The target was a virulence factor domain-containing protein from Actinomycetota, possibly a single domain of it.

Target sequence: MGNRRRRKSELMIISWRDIPAQVTAESGDQREKLLLSDRFQHAIDRAATVAGLTETSAYVQEWRRHPEPLSGDLETELVALVRSLEERYDSDALESLVRNGGLAEDFADSQDTQDGPSGSGRQEKDQT

Starting nanobody, numbered sequentially along the chain: QVQLQESGGGLVQPGGSLRLSCAASGLSISLQLMSWYRQAPGKERELVATTAADDSRAQYADSVKGRFTISRDNAKNTVSLQMNSLKPEDTAVYYCNLLKREGYSFDDYWGQGTQVTVSS

Backbone model:
């Protein structure tokens, strides 16, 4: 006689390939969602075009779901997760995803690359 | 309202097979993203298989490729998961999921789950 609704106390990131689009939060009877900003939707459209996945069935197949724990206040954690995604996926990160058809395997590594491959003492775009 | 009901779970020995079924009501499953997820105790829910209008383009988790097959029957409004060569690691509650898409806005619907237990 367990209560199965408690298993739906979670956040869910909905992404097209590796580009987030929406976060959904569910706890008991409460259910809320927030869309990421329009730049994510534009990136998804562009990535789908780059990947050649614009036919309806092929496009729909690439939506993904990533659950995250929800342990505290639903609205607070929902907003916090959306803010975190907005910060993580800046314009350079989204452009890299778009160029790779929405896939993160070529997503920028953690090193600072704002001036291309130059070392710390040389910034080819910003100096010289 | 949209409702999903899983069936077909049970206890099976390693190497055995089960077929899960998910009946949908309140919405046609045509062109909707249908998925099976699973959740083992203490673990995050993970995607097992997903399909849309064309089952030949179905996608699977690496851990189940070649063993599991998702299929849909639009006339019966059901999606099924054929699970072969079952392993103890496949023990989990299996959930049917429907992702209703309206533009870039999504509502998902989950079934109550069906237990699959693989043990010798």
């Amino acid at each position: 006689m367990g209560n199965r609704r408690r298993r739906k106390s979670e956040l869910m990131i909905i992404s097209w390939r590796d580009i987030p689009a929406q976060v959904t939060a569910e706890s008991g009877d409460q259910r809320e969602k927030l869309l990421l900003s329009d730049r994510f939707q534009h990136a998804i459209d562009r990535a789908a075009t780059v990947a050649g996945l614009t036919e309806t069935s092929a496009y729909v197949q690439e939506w993904r779901r990533h659950p995250e724990p929800l342990s505290g206040d639903l609205e607070t954690e929902l907003v916090a997760l959306v803010r975190s995604l907005e910060e993580r996926y800046d314009s350079d990160a989204l452009e890299s995803l778009v160029r790779n058809g929405g896939l993160a395997e070529d997503f920028a590594d953690s090193q600072d690359t704002q001036d291309g491959p130059s070392g710390s003492g040389r910034q080819e775009k910003d100096q010289t | 309202q949209v409702q999903l009901q899983e069936s077909g779970g049970g206890l099976v020995q390693p190497g055995g097979s089960l077929r899960l079924s998910c009946a949908a009501s309140g919405l046609s499953i045509s062109l909707q993203l249908m998925s099976w997820y699973r959740q083992a105790p203490g673990k995050e829910r993970e995607l097992v298989a997903t399909t849309a209008a064309d089952d030949s383009r179905a996608q699977y988790a690496d851990s189940v490729k070649g063993r599991f097959t998702i299929s849909r029957d639009n006339a019966k409004n059901t999606v099924s998961l054929q699970m072969n060569s079952l392993k103890p690691e496949d023990t989990a509650v299996y959930y049917c999921n429907l992702l209703k898409r309206e533009g870039y806005s999504f509502d998902d619907y989950w079934g109550q789950g069906t237990q699959v237990t693989v043990s010798s």

All structures and binding effects described here came from computation, not from experiment.

The first mutant changed Y to V at position 104 of the binder, in CDR3. After this edit, the predicted affinity was far lower. The tyrosine had rested against target Q41 and hydrogen bonded to target D45, whereas the mutant could not be placed on the target with confidence. Valine is short and has no hydroxyl, so it probably could neither reach that helix nor bond to it.

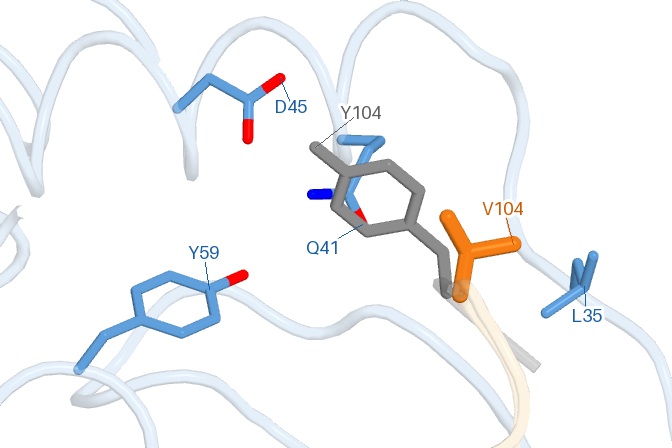
Y to V at position 104 near target Q41 and D45, with the old side chain gray, the new one orange and target residues blue. The close-ups each come from a single predicted structure, whose polar contacts are dashed; some don't hold up in repeat predictions, and the text doesn't count them.

For D to V at position 107, also in CDR3, the predicted binding outlook was strongly negative. The aspartate had formed a salt bridge with target K33, and without it no reliable complex emerged. A hydrophobic side chain cannot balance the charge of a lysine, which suggested that this ion pair helped to anchor the loop.

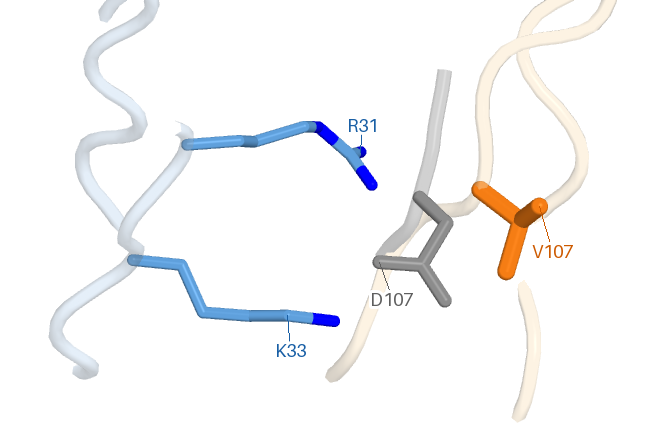
D to V at position 107, with target R31 and K33.

The next mutant combined two CDR3 edits, L to R at position 99 and F to I at position 106. Relative to the parent sequence, it greatly reduced predicted binding and left the docking uncertain. Binder L99 had lain against target R65, where another arginine might be repelled. Binder F106 had contacted target I14, Q22 and W63, with backbone hydrogen bonds to Q22 and K33, and isoleucine might fill that site poorly. Either edit could have been responsible.

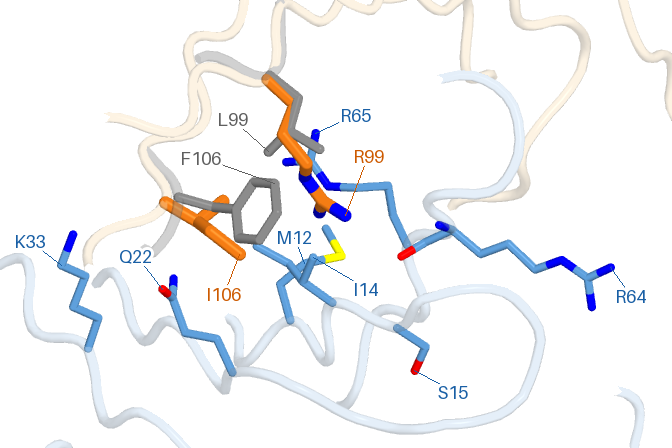
L to R at position 99 and F to I at position 106, overlaid on the earlier pose with target I14, Q22, K33 and R65.

With T to D at position 50, in CDR2, predicted binding improved. The threonine had only grazed target Q61, and the aspartate made similarly light contact with target R65, which lost its salt bridge to binder D108. These contacts alone did not explain the gain, although a negative charge near an arginine was plausibly favorable. This mutant became the parent sequence.

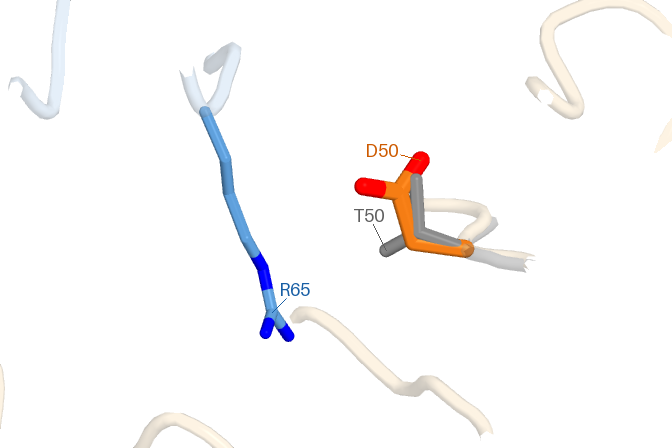
T to D at position 50 beside target R65, with the old binder overlaid on the new pose.

Changing L to M at position 33, in CDR1, together with D to Y at position 54, in CDR2, appeared beneficial to modelled binding. The leucine had touched target W63 and R65, while the flexible methionine touched W63 and R64. The aspartate had contacted only target Q61, but the tyrosine spread across S57, V60 and Q61. Binder A53 also gained target V60, although binder R57 and D108 lost salt bridges. Broader coverage of the helix may have helped, but neither edit could be credited alone. Both were carried forward.

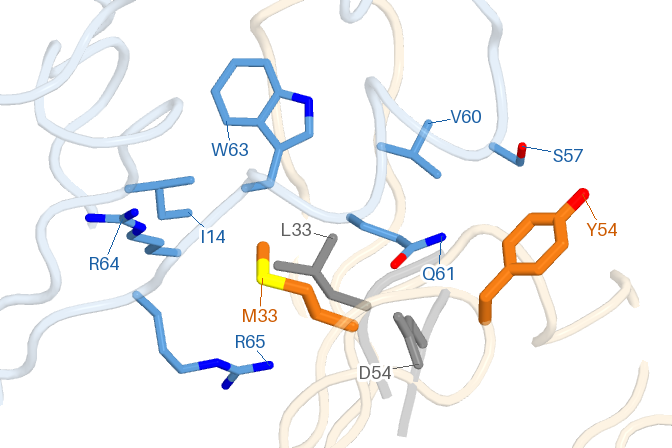
L to M at position 33 and D to Y at position 54, with target S57, V60, Q61, W63 and R64.

After L to I at position 31, in CDR1, and R to N at position 101, in CDR3, the predicted affinity was lower. The isoleucine settled against target V60, which the leucine had merely brushed. The asparagine, however, made only faint contact with target V60 and W63, where the arginine had lain against W63. Binder S105 also lost target L35. Shortening residue 101 may have loosened CDR3, though the paired edits left this uncertain. The parent sequence was kept.

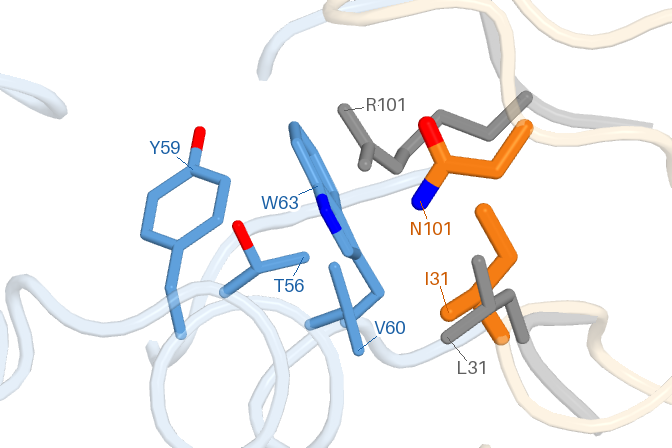
L to I at position 31 and R to N at position 101, with target T56, V60 and W63.

For R to Y at position 101 alone, the predicted outlook was negative. The tyrosine kept the contact with target W63 and added Y59 and V60, and binder D108 regained a salt bridge with target R31, so the added contacts did not account for the result. As with asparagine, binder S105 lost target L35. One inference was that the long, flexible, charged arginine supported the loop in a way that neither replacement could.

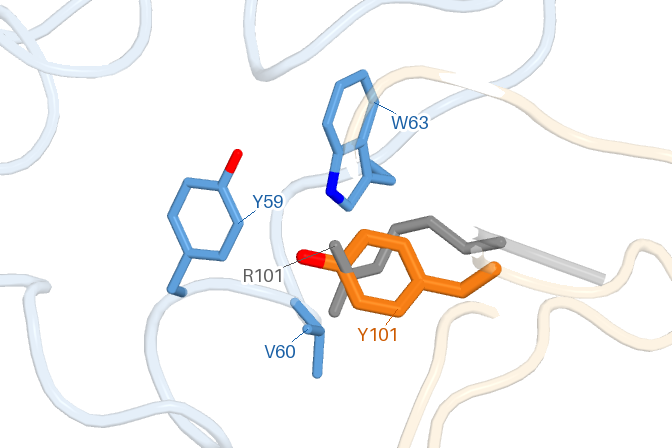
R to Y at position 101, with target Y59, V60 and W63.

Changing D to W at position 108, in CDR3, improved predicted binding relative to the parent sequence. The aspartate had sat close to the like charge of target E26. The tryptophan lay across target T24, E26, R31 and K33, hydrogen bonding to E26 and making a backbone hydrogen bond with R31. Binder S105 also gained a hydrogen bond to target Q22. The indole probably both relieved the repulsion and covered the nonpolar stems of these long side chains. The edit joined the parent sequence.

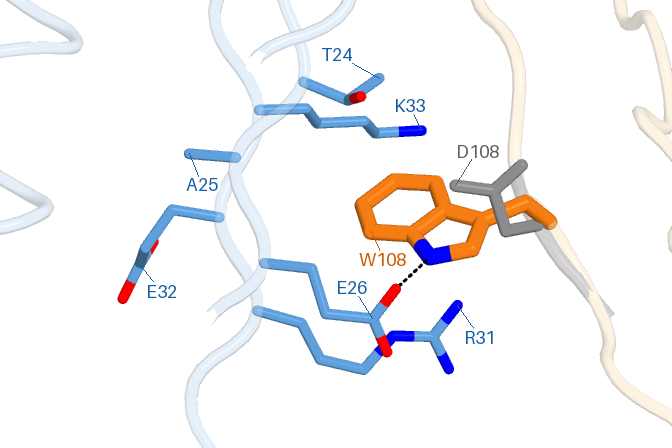
D to W at position 108, with target T24, E26, R31 and K33.

With N to I at position 97 and D to L at position 107, both in CDR3, predicted binding suffered severely, and no dependable binding mode was found. The asparagine had hydrogen bonded to target R65, and the aspartate had paired with target K33. Neither hydrophobic replacement could do the same. Because valine at position 107 had been very damaging by itself, the cost of the edit at position 97 remained unknown.

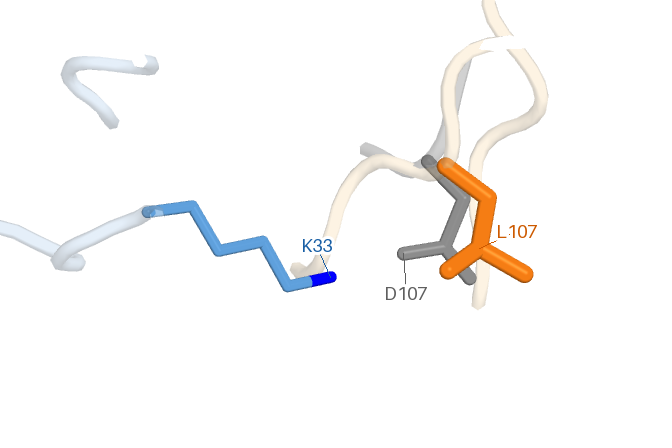
D to L at position 107, overlaid on the earlier pose with target K33.

The CDR2 edit R to Q at position 57 appeared inconsequential for predicted binding. The arginine had hydrogen bonded to the backbone of target Q61 and touched T128, but it had also been near the positive charge of target R64. The glutamine made no lasting contact with the target. Lost contacts and relieved repulsion may have cancelled, and the parent sequence kept its arginine.

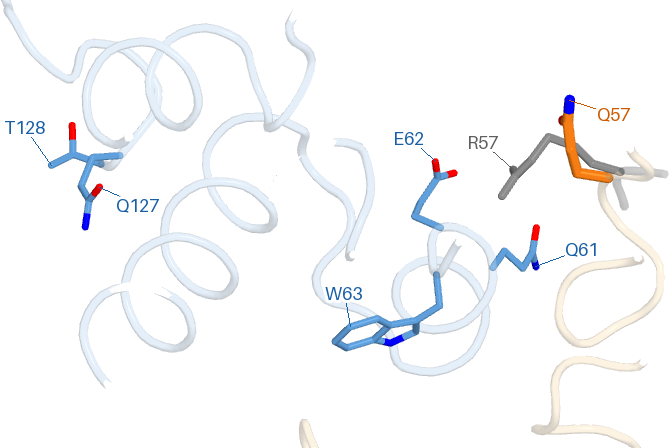
R to Q at position 57, with target Q61, E62 and T128.

After Y to T at position 54, the predicted affinity was about the same. The threonine gave up the tyrosine's contacts with target S57 and V60, but stayed against Q61 and hydrogen bonded to it. Binder A52 gained contact with that glutamine as binder S56 lost it. A small polar residue could apparently substitute for broad aromatic coverage here. Tyrosine was retained.

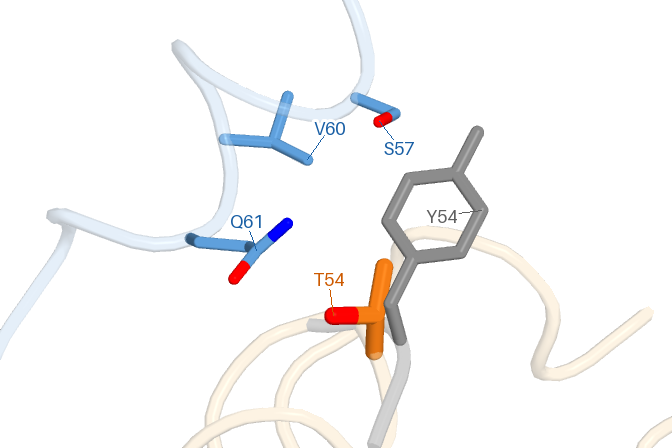
Y to T at position 54, with target S57, V60 and Q61.

For G to A at position 103 with S to N at position 105, both in CDR3, the predicted outlook was neutral. Alanine, like glycine, only skimmed target W63. Asparagine preserved the serine's hydrogen bond to target K33 and its contact with L35, but not its hydrogen bond to Q22. These conservative edits seemed to leave the loop's main interactions intact, and neither was adopted.

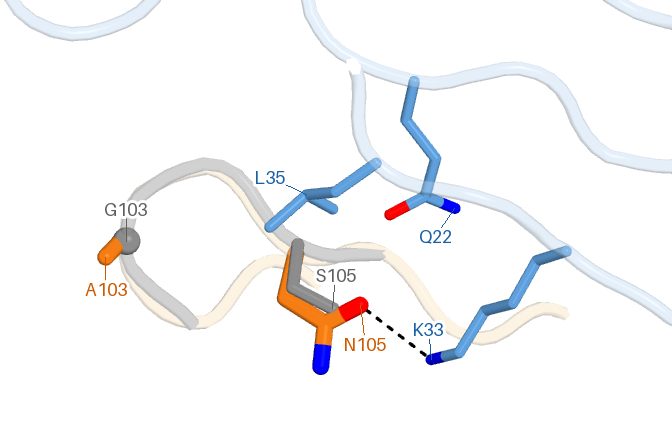
G to A at position 103 and S to N at position 105, with target Q22, K33 and L35.

Changing S to R at position 35, in CDR1, sharply reduced predicted binding relative to the parent sequence. The serine had hydrogen bonded to target R65, and the mutant had no well-defined position on the target. Binder D50, N97 and L99 also surrounded R65 in the parent sequence, so a second arginine probably brought both crowding and charge repulsion to a tight site.

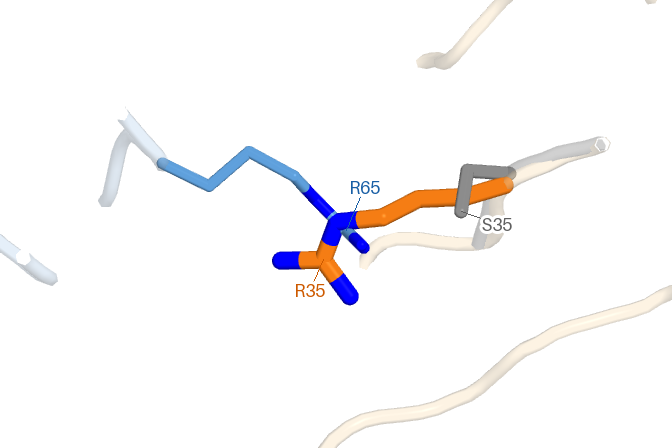
S to R at position 35, overlaid on the earlier pose with target R65.

With Q to R at position 59, in CDR2, predicted binding was essentially unaffected. The glutamine had touched target T128, whereas the arginine hydrogen bonded to the backbone of target R65. Binder L47 gained contact with R65 and binder D50 lost some, among other small exchanges. Arginine was perhaps tolerated here because it engaged the backbone instead of the charged side chain. The parent sequence was unchanged.

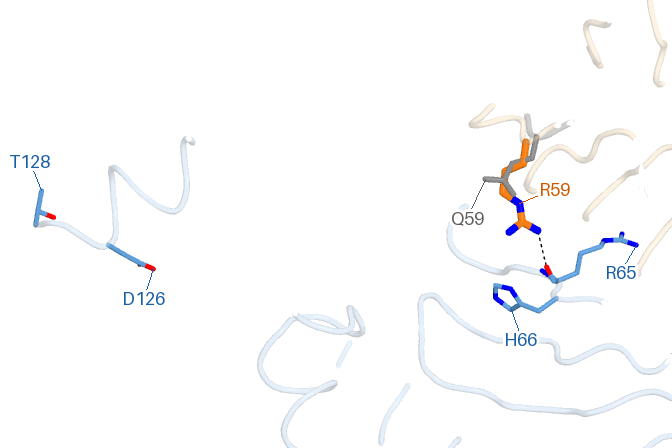
Q to R at position 59, with target R65 and T128.

The combination of Y to Q at position 54 and D to Y at position 107 appeared highly detrimental to modelled binding. The glutamine only brushed target Q61 and E62, and neighboring binder S56 lost its hold on Q61. The new tyrosine found no stable partner in place of the salt bridge to target K33. Position 107 was the likelier cause, since every mutant lacking that aspartate had fared badly and position 54 had tolerated threonine.

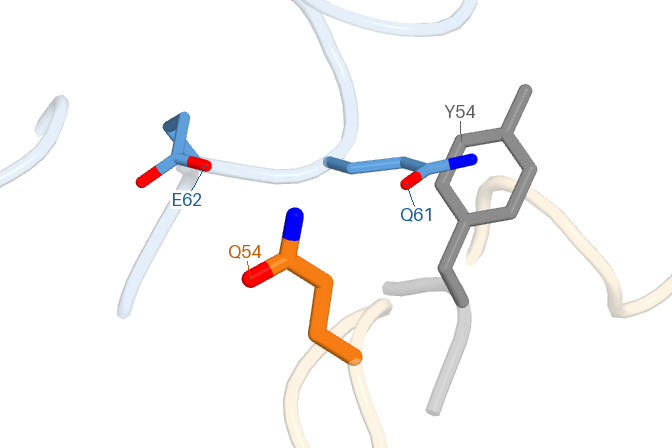
Y to Q at position 54 near target Q61 and E62, with the old binder overlaid on the new pose.

After M to W at position 34, in CDR1, and W to D at position 108, the predicted affinity was far lower. Residue 34 went from slight contact with target R65 to a backbone hydrogen bond with it. The aspartate formed a salt bridge with target R31 but surrendered the tryptophan's contacts with T24, E26 and K33. Undoing that earlier gain probably contributed, and the bulk added at position 34 may also have disturbed its neighbors, as binder M33 lost target R64.

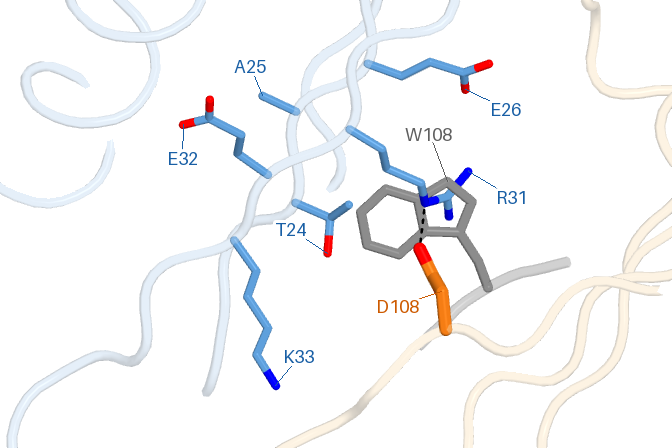
W to D at position 108, with target T24, E26, R31 and K33.

The best design therefore carried four edits: L to M at position 33, T to D at position 50, D to Y at position 54 and D to W at position 108. Its interface was modelled with confidence, and its predicted binding was far better than that of the starting nanobody.

Final sequence: QVQLQESGGGLVQPGGSLRLSCAASGLSISLQMMSWYRQAPGKERELVADTAAYDSRAQYADSVKGRFTISRDNAKNTVSLQMNSLKPEDTAVYYCNLLKREGYSFDWYWGQGTQVTVSS

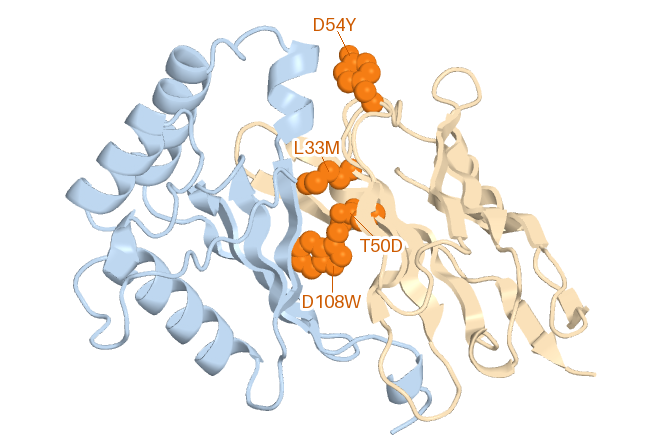
The final complex, with the target pale blue, the binder pale orange and the edited side chains as orange spheres.

The predictions favored a binder anchored through CDR3, with tyrosine at position 104 reaching target Q41 and D45, aspartate at 107 pairing with target K33, and tryptophan at 108 covering the strands around target E26 and R31. Arginine suited position 101, against target W63, better than tyrosine did. Binder F106 lay against target I14 and W63, although its contribution was never isolated.

Around target R65, the predictions favored compact polar or acidic partners: binder S35, N97 and D50, the last forming a salt bridge in the final design. Methionine at 33 was favored alongside tyrosine at 54, where threonine served about equally well, and positions 57, 59, 103 and 105 tolerated the edits tried. The features to avoid were a short hydrophobic residue at 104, loss of the negative charge at 107, an acid at 108 beside target E26, and a bulky positive residue crowding the side chain of target R65.